Side-chain swaps in a minibinder against an HPt domain

A leucine on a loop between helices marks this site, with a methionine and two arginines just before it and a lysine just after. The target is an HPt domain-containing protein from Pseudomonadota, possibly one domain of a longer chain, and the binder is a 94-residue minibinder. All structures and outcomes here come from model predictions, and none has been measured in an experiment.

Target sequence: MPERPTMTSVDGLPDLPGIDTADGLRRMLNKPALYEKILRDFHARLIDAPQVIRTMLAGGDFASAERQAHSAKGLAGTIGALDLQNAAMALEKVLHNGEMPSETVFARFDQELRTVIDGIAVGFDIGPSN

Starting binder: SKEELIELLKKLKEQIEERFESDDDDFYDEAAEIVLKILEVLAEEYEKEGDEEAEEIFEDLIEFFEGVFKNSKNISDALEKLLRKLDEYIAKLA

Predicted structure:
Amino acid sequence: MPERPTMTSVDGLPDLPGIDTADGLRRMLNKPALYEKILRDFHARLIDAPQVIRTMLAGGDFASAERQAHSAKGLAGTIGALDLQNAAMALEKVLHNGEMPSETVFARFDQELRTVIDGIAVGFDIGPSN
Amino acid sequence: SKEELIELLKKLKEQIEERFESDDDDFYDEAAEIVLKILEVLAEEYEKEGDEEAEEIFEDLIEFFEGVFKNSKNISDALEKLLRKLDEYIAKLA
Repeated sequence: MPERPTMTSVDGLPDLPGIDTADGLRRMLNKPALYEKILRDFHARLIDAPQVIRTMLAGGDFASAERQAHSAKGLAGTIGALDLQNAAMALEKVLHNGEMPSETVFARFDQELRTVIDGIAVGFDIGPSN
Repeated sequence: SKEELIELLKKLKEQIEERFESDDDDFYDEAAEIVLKILEVLAEEYEKEGDEEAEEIFEDLIEFFEGVFKNSKNISDALEKLLRKLDEYIAKLA
């Protein structure tokens, strides 16, 4: 039963905004099924990261916020989300110094993450369970 | 094939080295979980192909890394031990 793809697919993967899928797939040993599982895991782990970080900062917990930014940086690099990785790195550096991030630094991280998360959700049809 | 398995192990080694550079020395459960997930998927793929020897290699790598990671305070040290274990299998297969 042929079906139209949910998104434009060039390499058997959906179009994933904010992600260099060639790089991410290479890091996943050129195995699309593995890459999809990692992308779904990324979505699940990071969907709430900006709010989690805001809550930690409101409580003065800069160490936990830094660990969240560091985790986001590493995971973004793993999936090929270079712009998000760079935004997470900038956020991590500010938090490492015990400083409150500027609106610009935080907004850049939030925007890049949302692009990636929404793209994964659309590309793999991840939505609320009925 | 044996040659394909050697190449896959070499590629896995390269990806671990690239992903977890020595200057990223914080412990992150997520990093270890990603490596374990990759090993688990590979073990499952070889199980489906009926390649018991390859499946056993990845199952051994999973058990090895779980033990090392659980007892390690440093993800870089745990990954270096995993890299050495990969080298042992590459040499054994060659």

The loop leucine is target Leu29. At the start, Leu8, Leu12 and Gln15 on the binder's first helix gather around it, while Ile34, Ile38 and Val41 on the second helix lie across neighbouring nonpolar side chains of the target. Each mutant carries one swap and is compared with the template, meaning the best design so far.

With Arg19Asn, on the binder's first helix, predicted affinity rises. The arginine hydrogen-bonds to the backbone of target Arg27, whereas the asparagine both hydrogen-bonds to that residue and rests against it. Elsewhere, binder Phe20 gains contact with target Thr78, and binder Glu30 a hydrogen bond to target Ser71. A neutral amide probably suits this arginine-rich patch better than another positive charge. The mutant becomes the template.

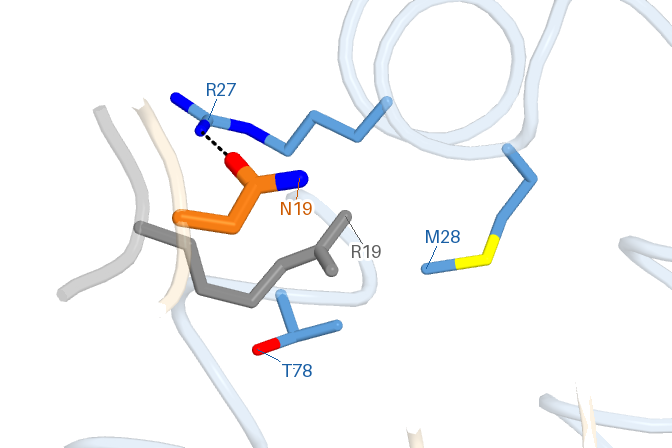
Arg19Asn near target Arg27, Met28 and Thr78, with the old side chain gray, the new one orange and target residues blue. These views use one predicted model apiece and draw its polar contacts as dashes; some don't hold up in repeat predictions, and the text doesn't count them.

Phe20Leu, in the loop after that helix, sends computed binding down. The phenylalanine lies against target Thr78, but the leucine finds no lasting partner. Binder Asn19 also loses its hold on target Arg27, and binder Gln15 leaves target Leu29. The ring may help seat this whole stretch, and Phe20 stays.

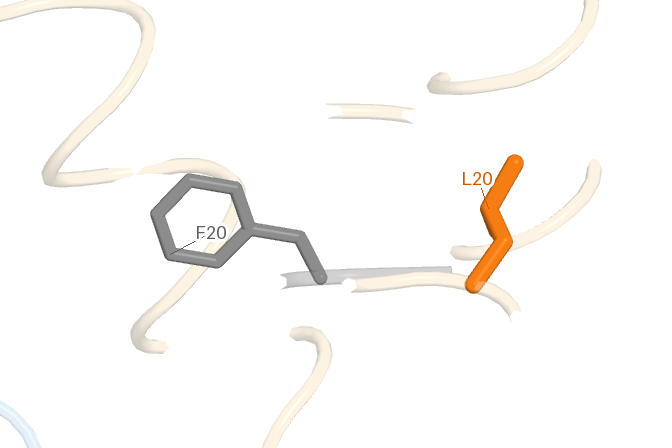
Phe20Leu, with the old binder laid onto the new pose and no target residue near enough to draw.

Predicted affinity falls sharply for Leu12His, on the first helix. The leucine sits against target Leu29, and with histidine there the model cannot place the binder reliably. A polar ring is plausibly a poor substitute where two aliphatic side chains meet.

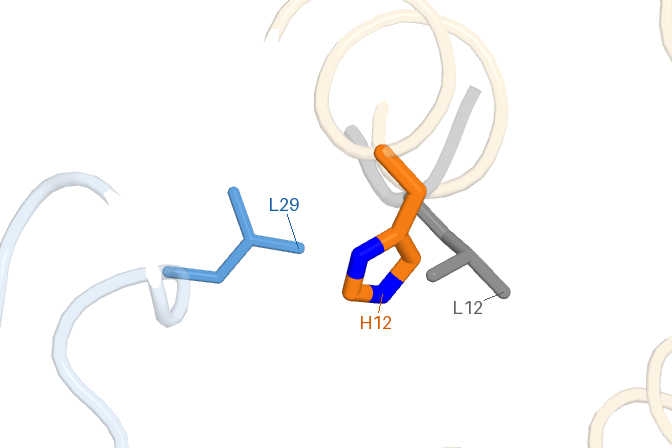
Leu12His beside target Leu29.

Leu12Glu, at the same position, takes computed binding far down. Again no trustworthy pose emerges, so there are no new contacts to read. A carboxylate beside target Leu29 would have to shed water with little in return, which may be the cost. The template keeps its leucine.

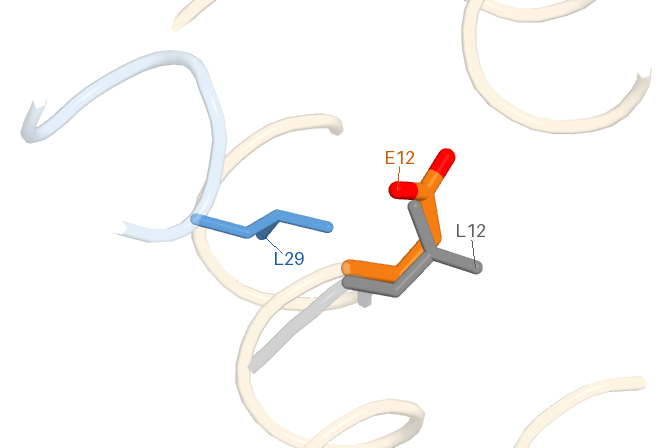
Leu12Glu beside target Leu29.

Tyr28Glu, on the second helix, leaves predicted affinity about level. Neither side chain keeps up a contact with the target, which may be why so large a change in chemistry matters so little. The swap is not kept.

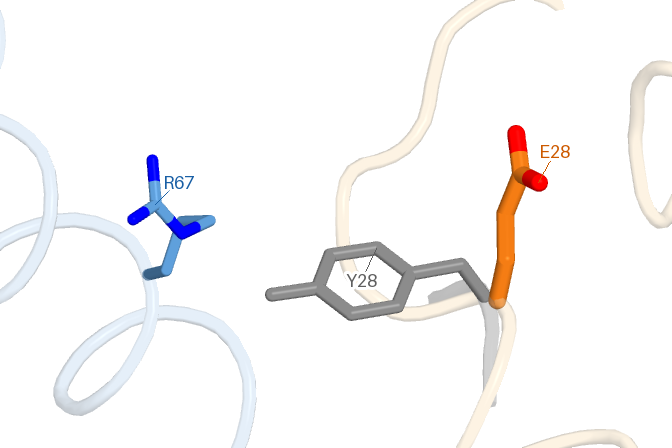
Tyr28Glu with target Arg67.

Computed binding goes down with Phe27Leu, also on the second helix. The phenylalanine covers target Gly74 and Leu75, while the leucine meets target His70 instead, and binder Leu8 slips off target Lys31. Glycine has no side chain and leaves an open patch on a helix, which a flat ring probably fills better. Phe27 remains.

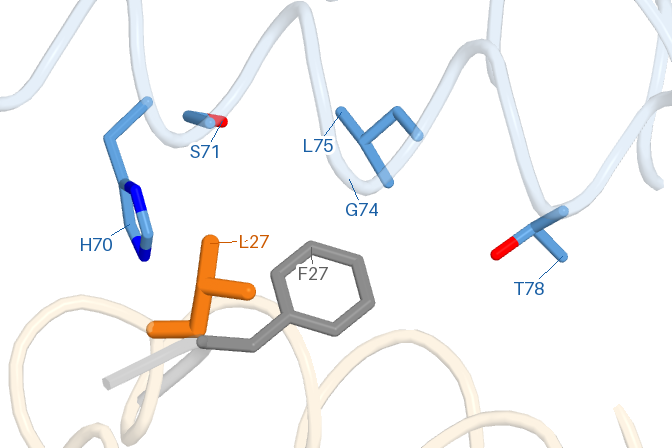
Phe27Leu among target His70, Ser71, Gly74, Leu75 and Thr78.

For Glu45Ile, further along the second helix, predicted affinity falls steeply. The glutamate forms a salt bridge with target Lys31, and without it the complex has no dependable predicted arrangement. Isoleucine cannot pair with a charge, so the lost bridge is a likely cause. The template keeps Glu45.

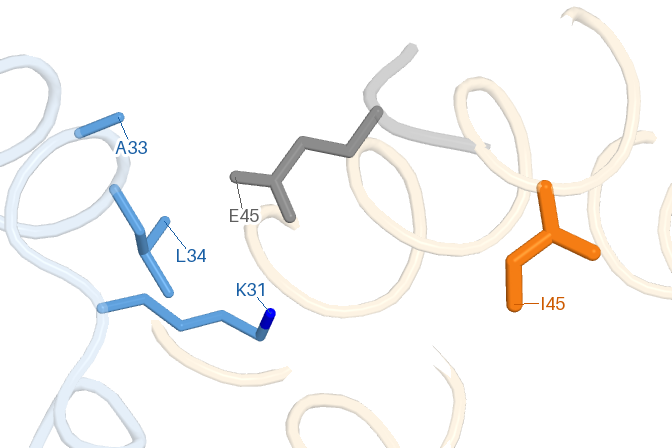
Glu45Ile, laid onto the earlier design's pose, with target Lys31, Ala33 and Leu34.

Lys37Ile, in the middle of the binder's second helix, makes computed binding go up. The lysine rests on target Ile38, and the isoleucine keeps that contact while adding target Lys37 and Asp41. Binder Leu8 loses its packing against target Lys31. The gain probably comes from broader nonpolar contact, perhaps helped by removing a positive charge near the target's own lysine. This mutant is the new template.

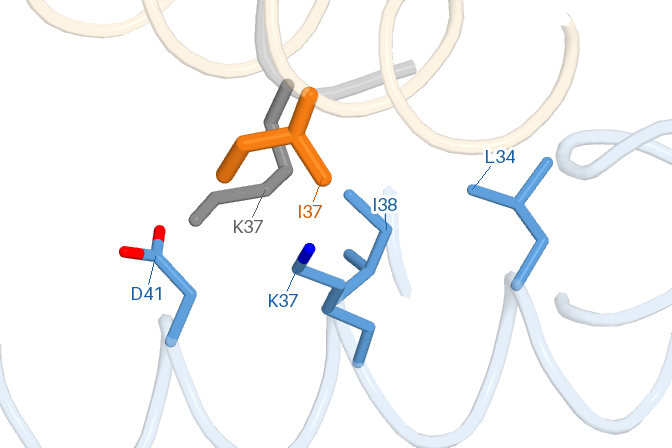
Binder Lys37Ile with target Leu34, Lys37, Ile38 and Asp41.

Predicted affinity falls with Phe20Tyr. The phenylalanine sits well against target Thr78, whereas the tyrosine only grazes it. The added hydroxyl may keep the ring from settling. Taken with the leucine result, this suggests that the spot prefers an unsubstituted aromatic ring, and Phe20 is retained.

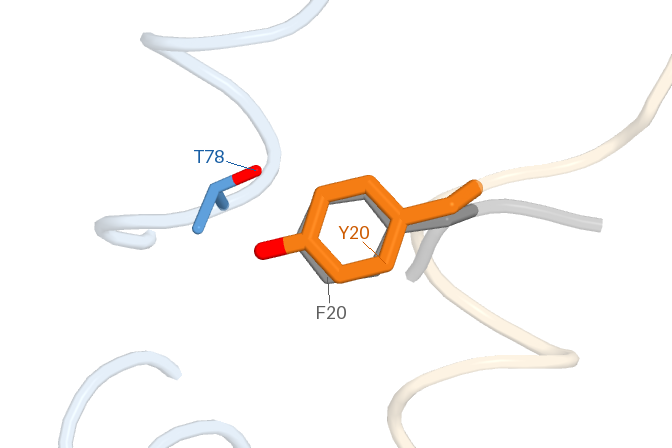
Phe20Tyr beside target Thr78.

Lys11Phe, on the first helix, drives computed binding a long way down. The lysine just brushes target Leu29. The phenylalanine lies against target Arg27 and Met28, but with the binder in a different pose, so these contacts are no simple addition to the old interface. The bulky ring may favor a poorer placement, and the swap is dropped.

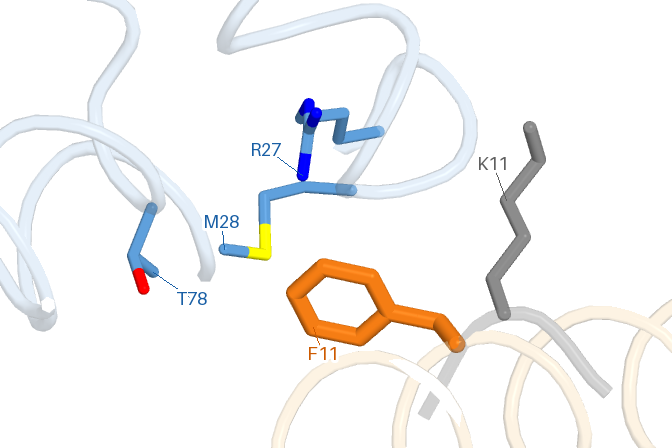
Lys11Phe, with the old binder laid onto the new pose, near target Arg27, Met28 and Thr78.

With Leu12Tyr, predicted affinity falls. In the current template the leucine touches target Leu29 only lightly, as does the tyrosine. The differences lie further off: binder Phe20 loses target Thr78 and binder Asp26 loses target Arg67, while binder Glu18 gains packing on target Arg27. All three replacements at position 12 are more polar than leucine and differently shaped, so its compact nonpolar form may matter for seating the helix. Leu12 stays.

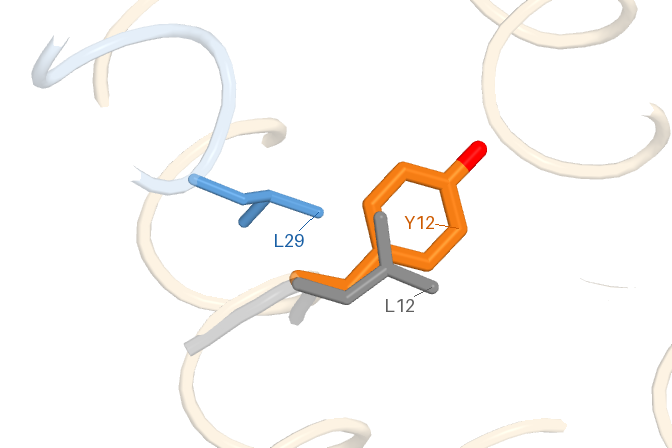
Leu12Tyr beside target Leu29.

Computed binding hardly moves for Lys11Gln. Both side chains skim target Leu29. The positive charge seems dispensable here, and a flexible polar residue is tolerated where phenylalanine is not. The template is unchanged.

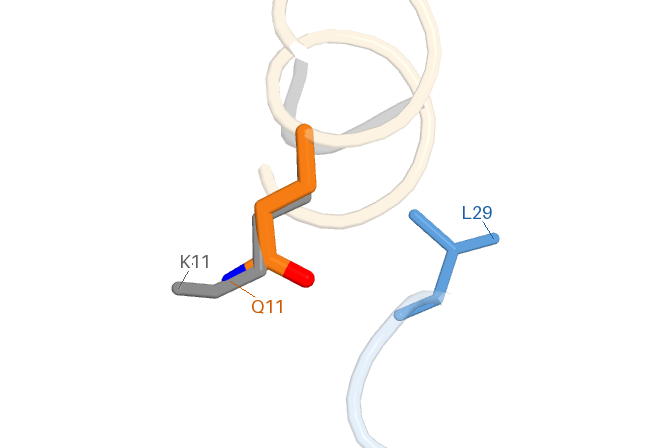
Lys11Gln beside target Leu29.

Asn19Gln holds predicted affinity roughly steady. Like the asparagine, the glutamine rests on target Arg27 and hydrogen-bonds to it, in this case through the target backbone. Binder Ile34 gains contact with target Thr78, while binder Glu18 loses its salt bridge to target Arg27. Either amide appears to serve, and Asn19 is kept.

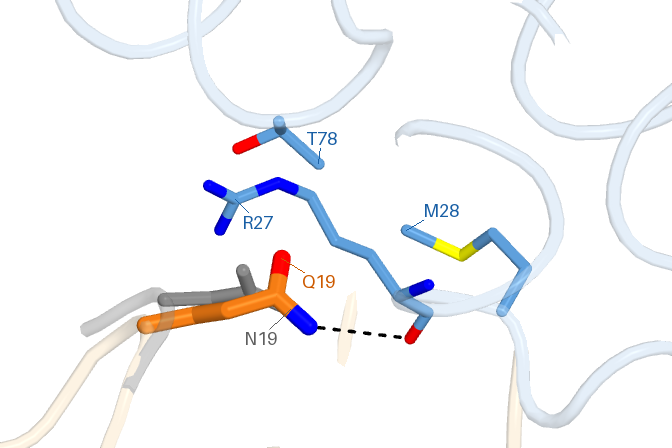
Asn19Gln with target Arg27, Met28 and Thr78.

Leu8Glu, early in the first helix, makes no real difference to computed binding. The leucine has only glancing contact with target Leu29 and Lys31, and the glutamate forms a salt bridge with that lysine. An ion pair at the rim may gain little over contact with water, especially as binder Glu45 is also available to Lys31. The swap is not adopted.

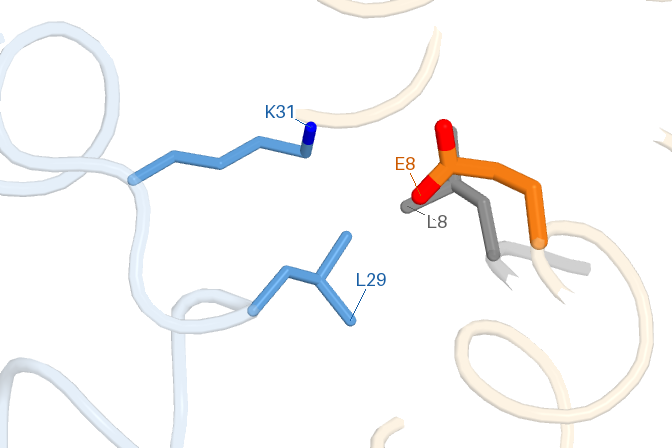
Leu8Glu near target Leu29 and Lys31.

Predicted affinity is likewise much the same with Leu8Gln. The glutamine brushes target Leu29 and Lys31 just as the leucine does. Nonpolar, acidic and neutral polar side chains perform alike here, suggesting that the position contributes little. Leu8 stays in the template.

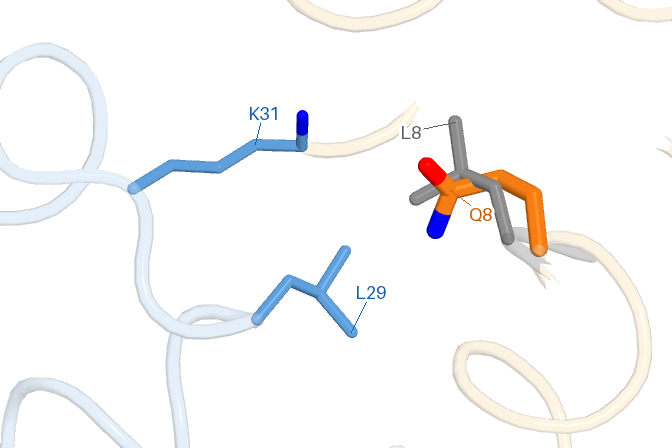
Leu8Gln near target Leu29 and Lys31.

For Glu30Asp, on the second helix, predicted affinity rises. The glutamate hydrogen-bonds to target Ser71 and lies against target Leu75. The aspartate does both and adds a salt bridge with target Arg45, while binder Ile34 gains contact with target Thr78. With the charge unchanged, the benefit is probably geometric: one carbon shorter, the side chain can apparently present its carboxylate to serine and arginine together. The mutant takes over as the template.

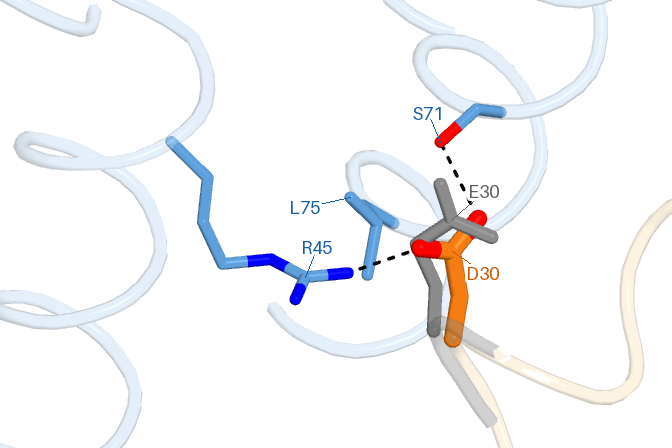
Glu30Asp with target Arg45, Ser71 and Leu75.

Asn19Asp brings computed binding down. The asparagine hydrogen-bonds to target Arg27, including its backbone. The aspartate still rests on that arginine but trades the hydrogen bonds for a salt bridge. An amide can donate to a backbone carbonyl and a carboxylate cannot, which may outweigh the attraction of opposite charges. Since arginine also does less well here, neutral amides look the best match, and Asn19 remains.

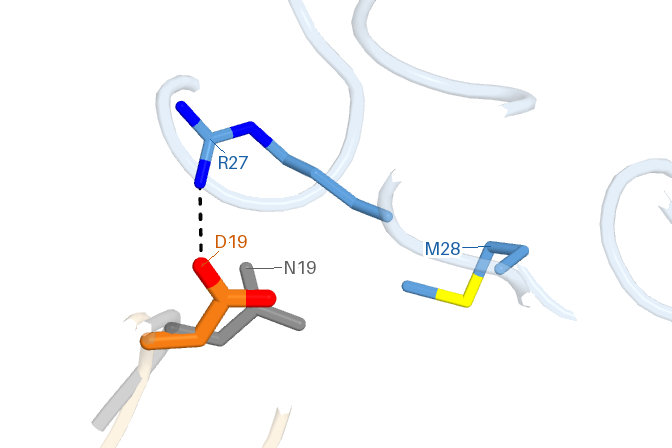
Asn19Asp with target Arg27 and Met28.

Ala31Leu, on the second helix, makes predicted affinity fall. Neither residue has a persistent contact with the target, so the interface does not explain the loss. Crowding within the binder is one possibility. Ala31 is kept.

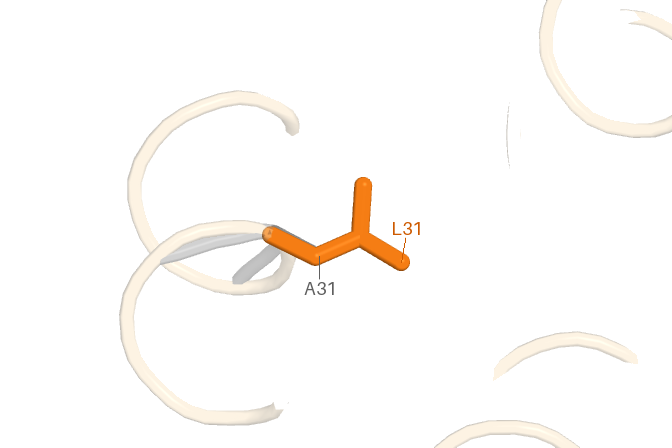
Ala31Leu, with no target residue near enough to draw.

The best design overall carries Arg19Asn, Lys37Ile and Glu30Asp. Its predicted affinity is far above that of the start, and its interface is modelled with confidence.

Final binder: SKEELIELLKKLKEQIEENFESDDDDFYDDAAEIVLIILEVLAEEYEKEGDEEAEEIFEDLIEFFEGVFKNSKNISDALEKLLRKLDEYIAKLA

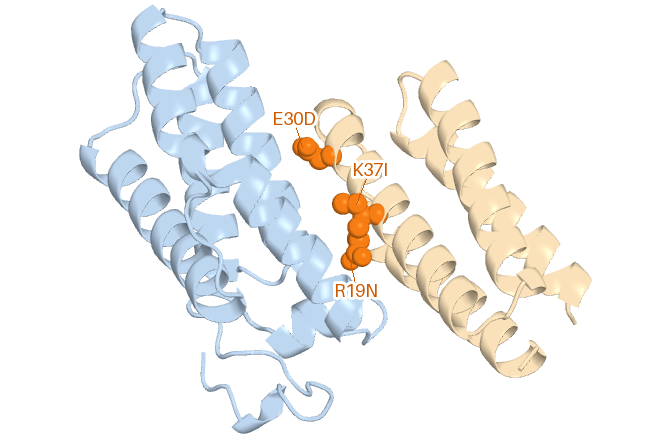
The final complex, with the target pale blue, the binder pale orange and the side chains that differ from the start as orange spheres.

Against this target, the predictions favor a nonpolar centre with well-placed polar partners around it. The binder needs leucine at 12 beside target Leu29, phenylalanine at 20 on target Thr78, phenylalanine at 27 over target Gly74 and Leu75, and isoleucine at 37 against target Ile38. Binder Ile34, Ile38, Val41 and Leu42 extend this surface, although they are untested. The favored polar partners are a neutral amide at 19 for target Arg27, a short acid at 30 for target Arg45 and Ser71, and glutamate at 45 for target Lys31.

Binder positions 8 and 28 tolerate the polar replacements tried, and 11 accepts glutamine. The predictions disfavor polar or aromatic residues at 12, a bulky ring at 11, arginine or aspartate at 19, leucine or tyrosine at 20, leucine at 27 or 31, and a nonpolar replacement for the acid at 45. An added salt bridge is not enough in itself: it accompanies a predicted gain at 30, where the existing contacts survive, but no gain at 8 and a loss at 19, where it replaces hydrogen bonds.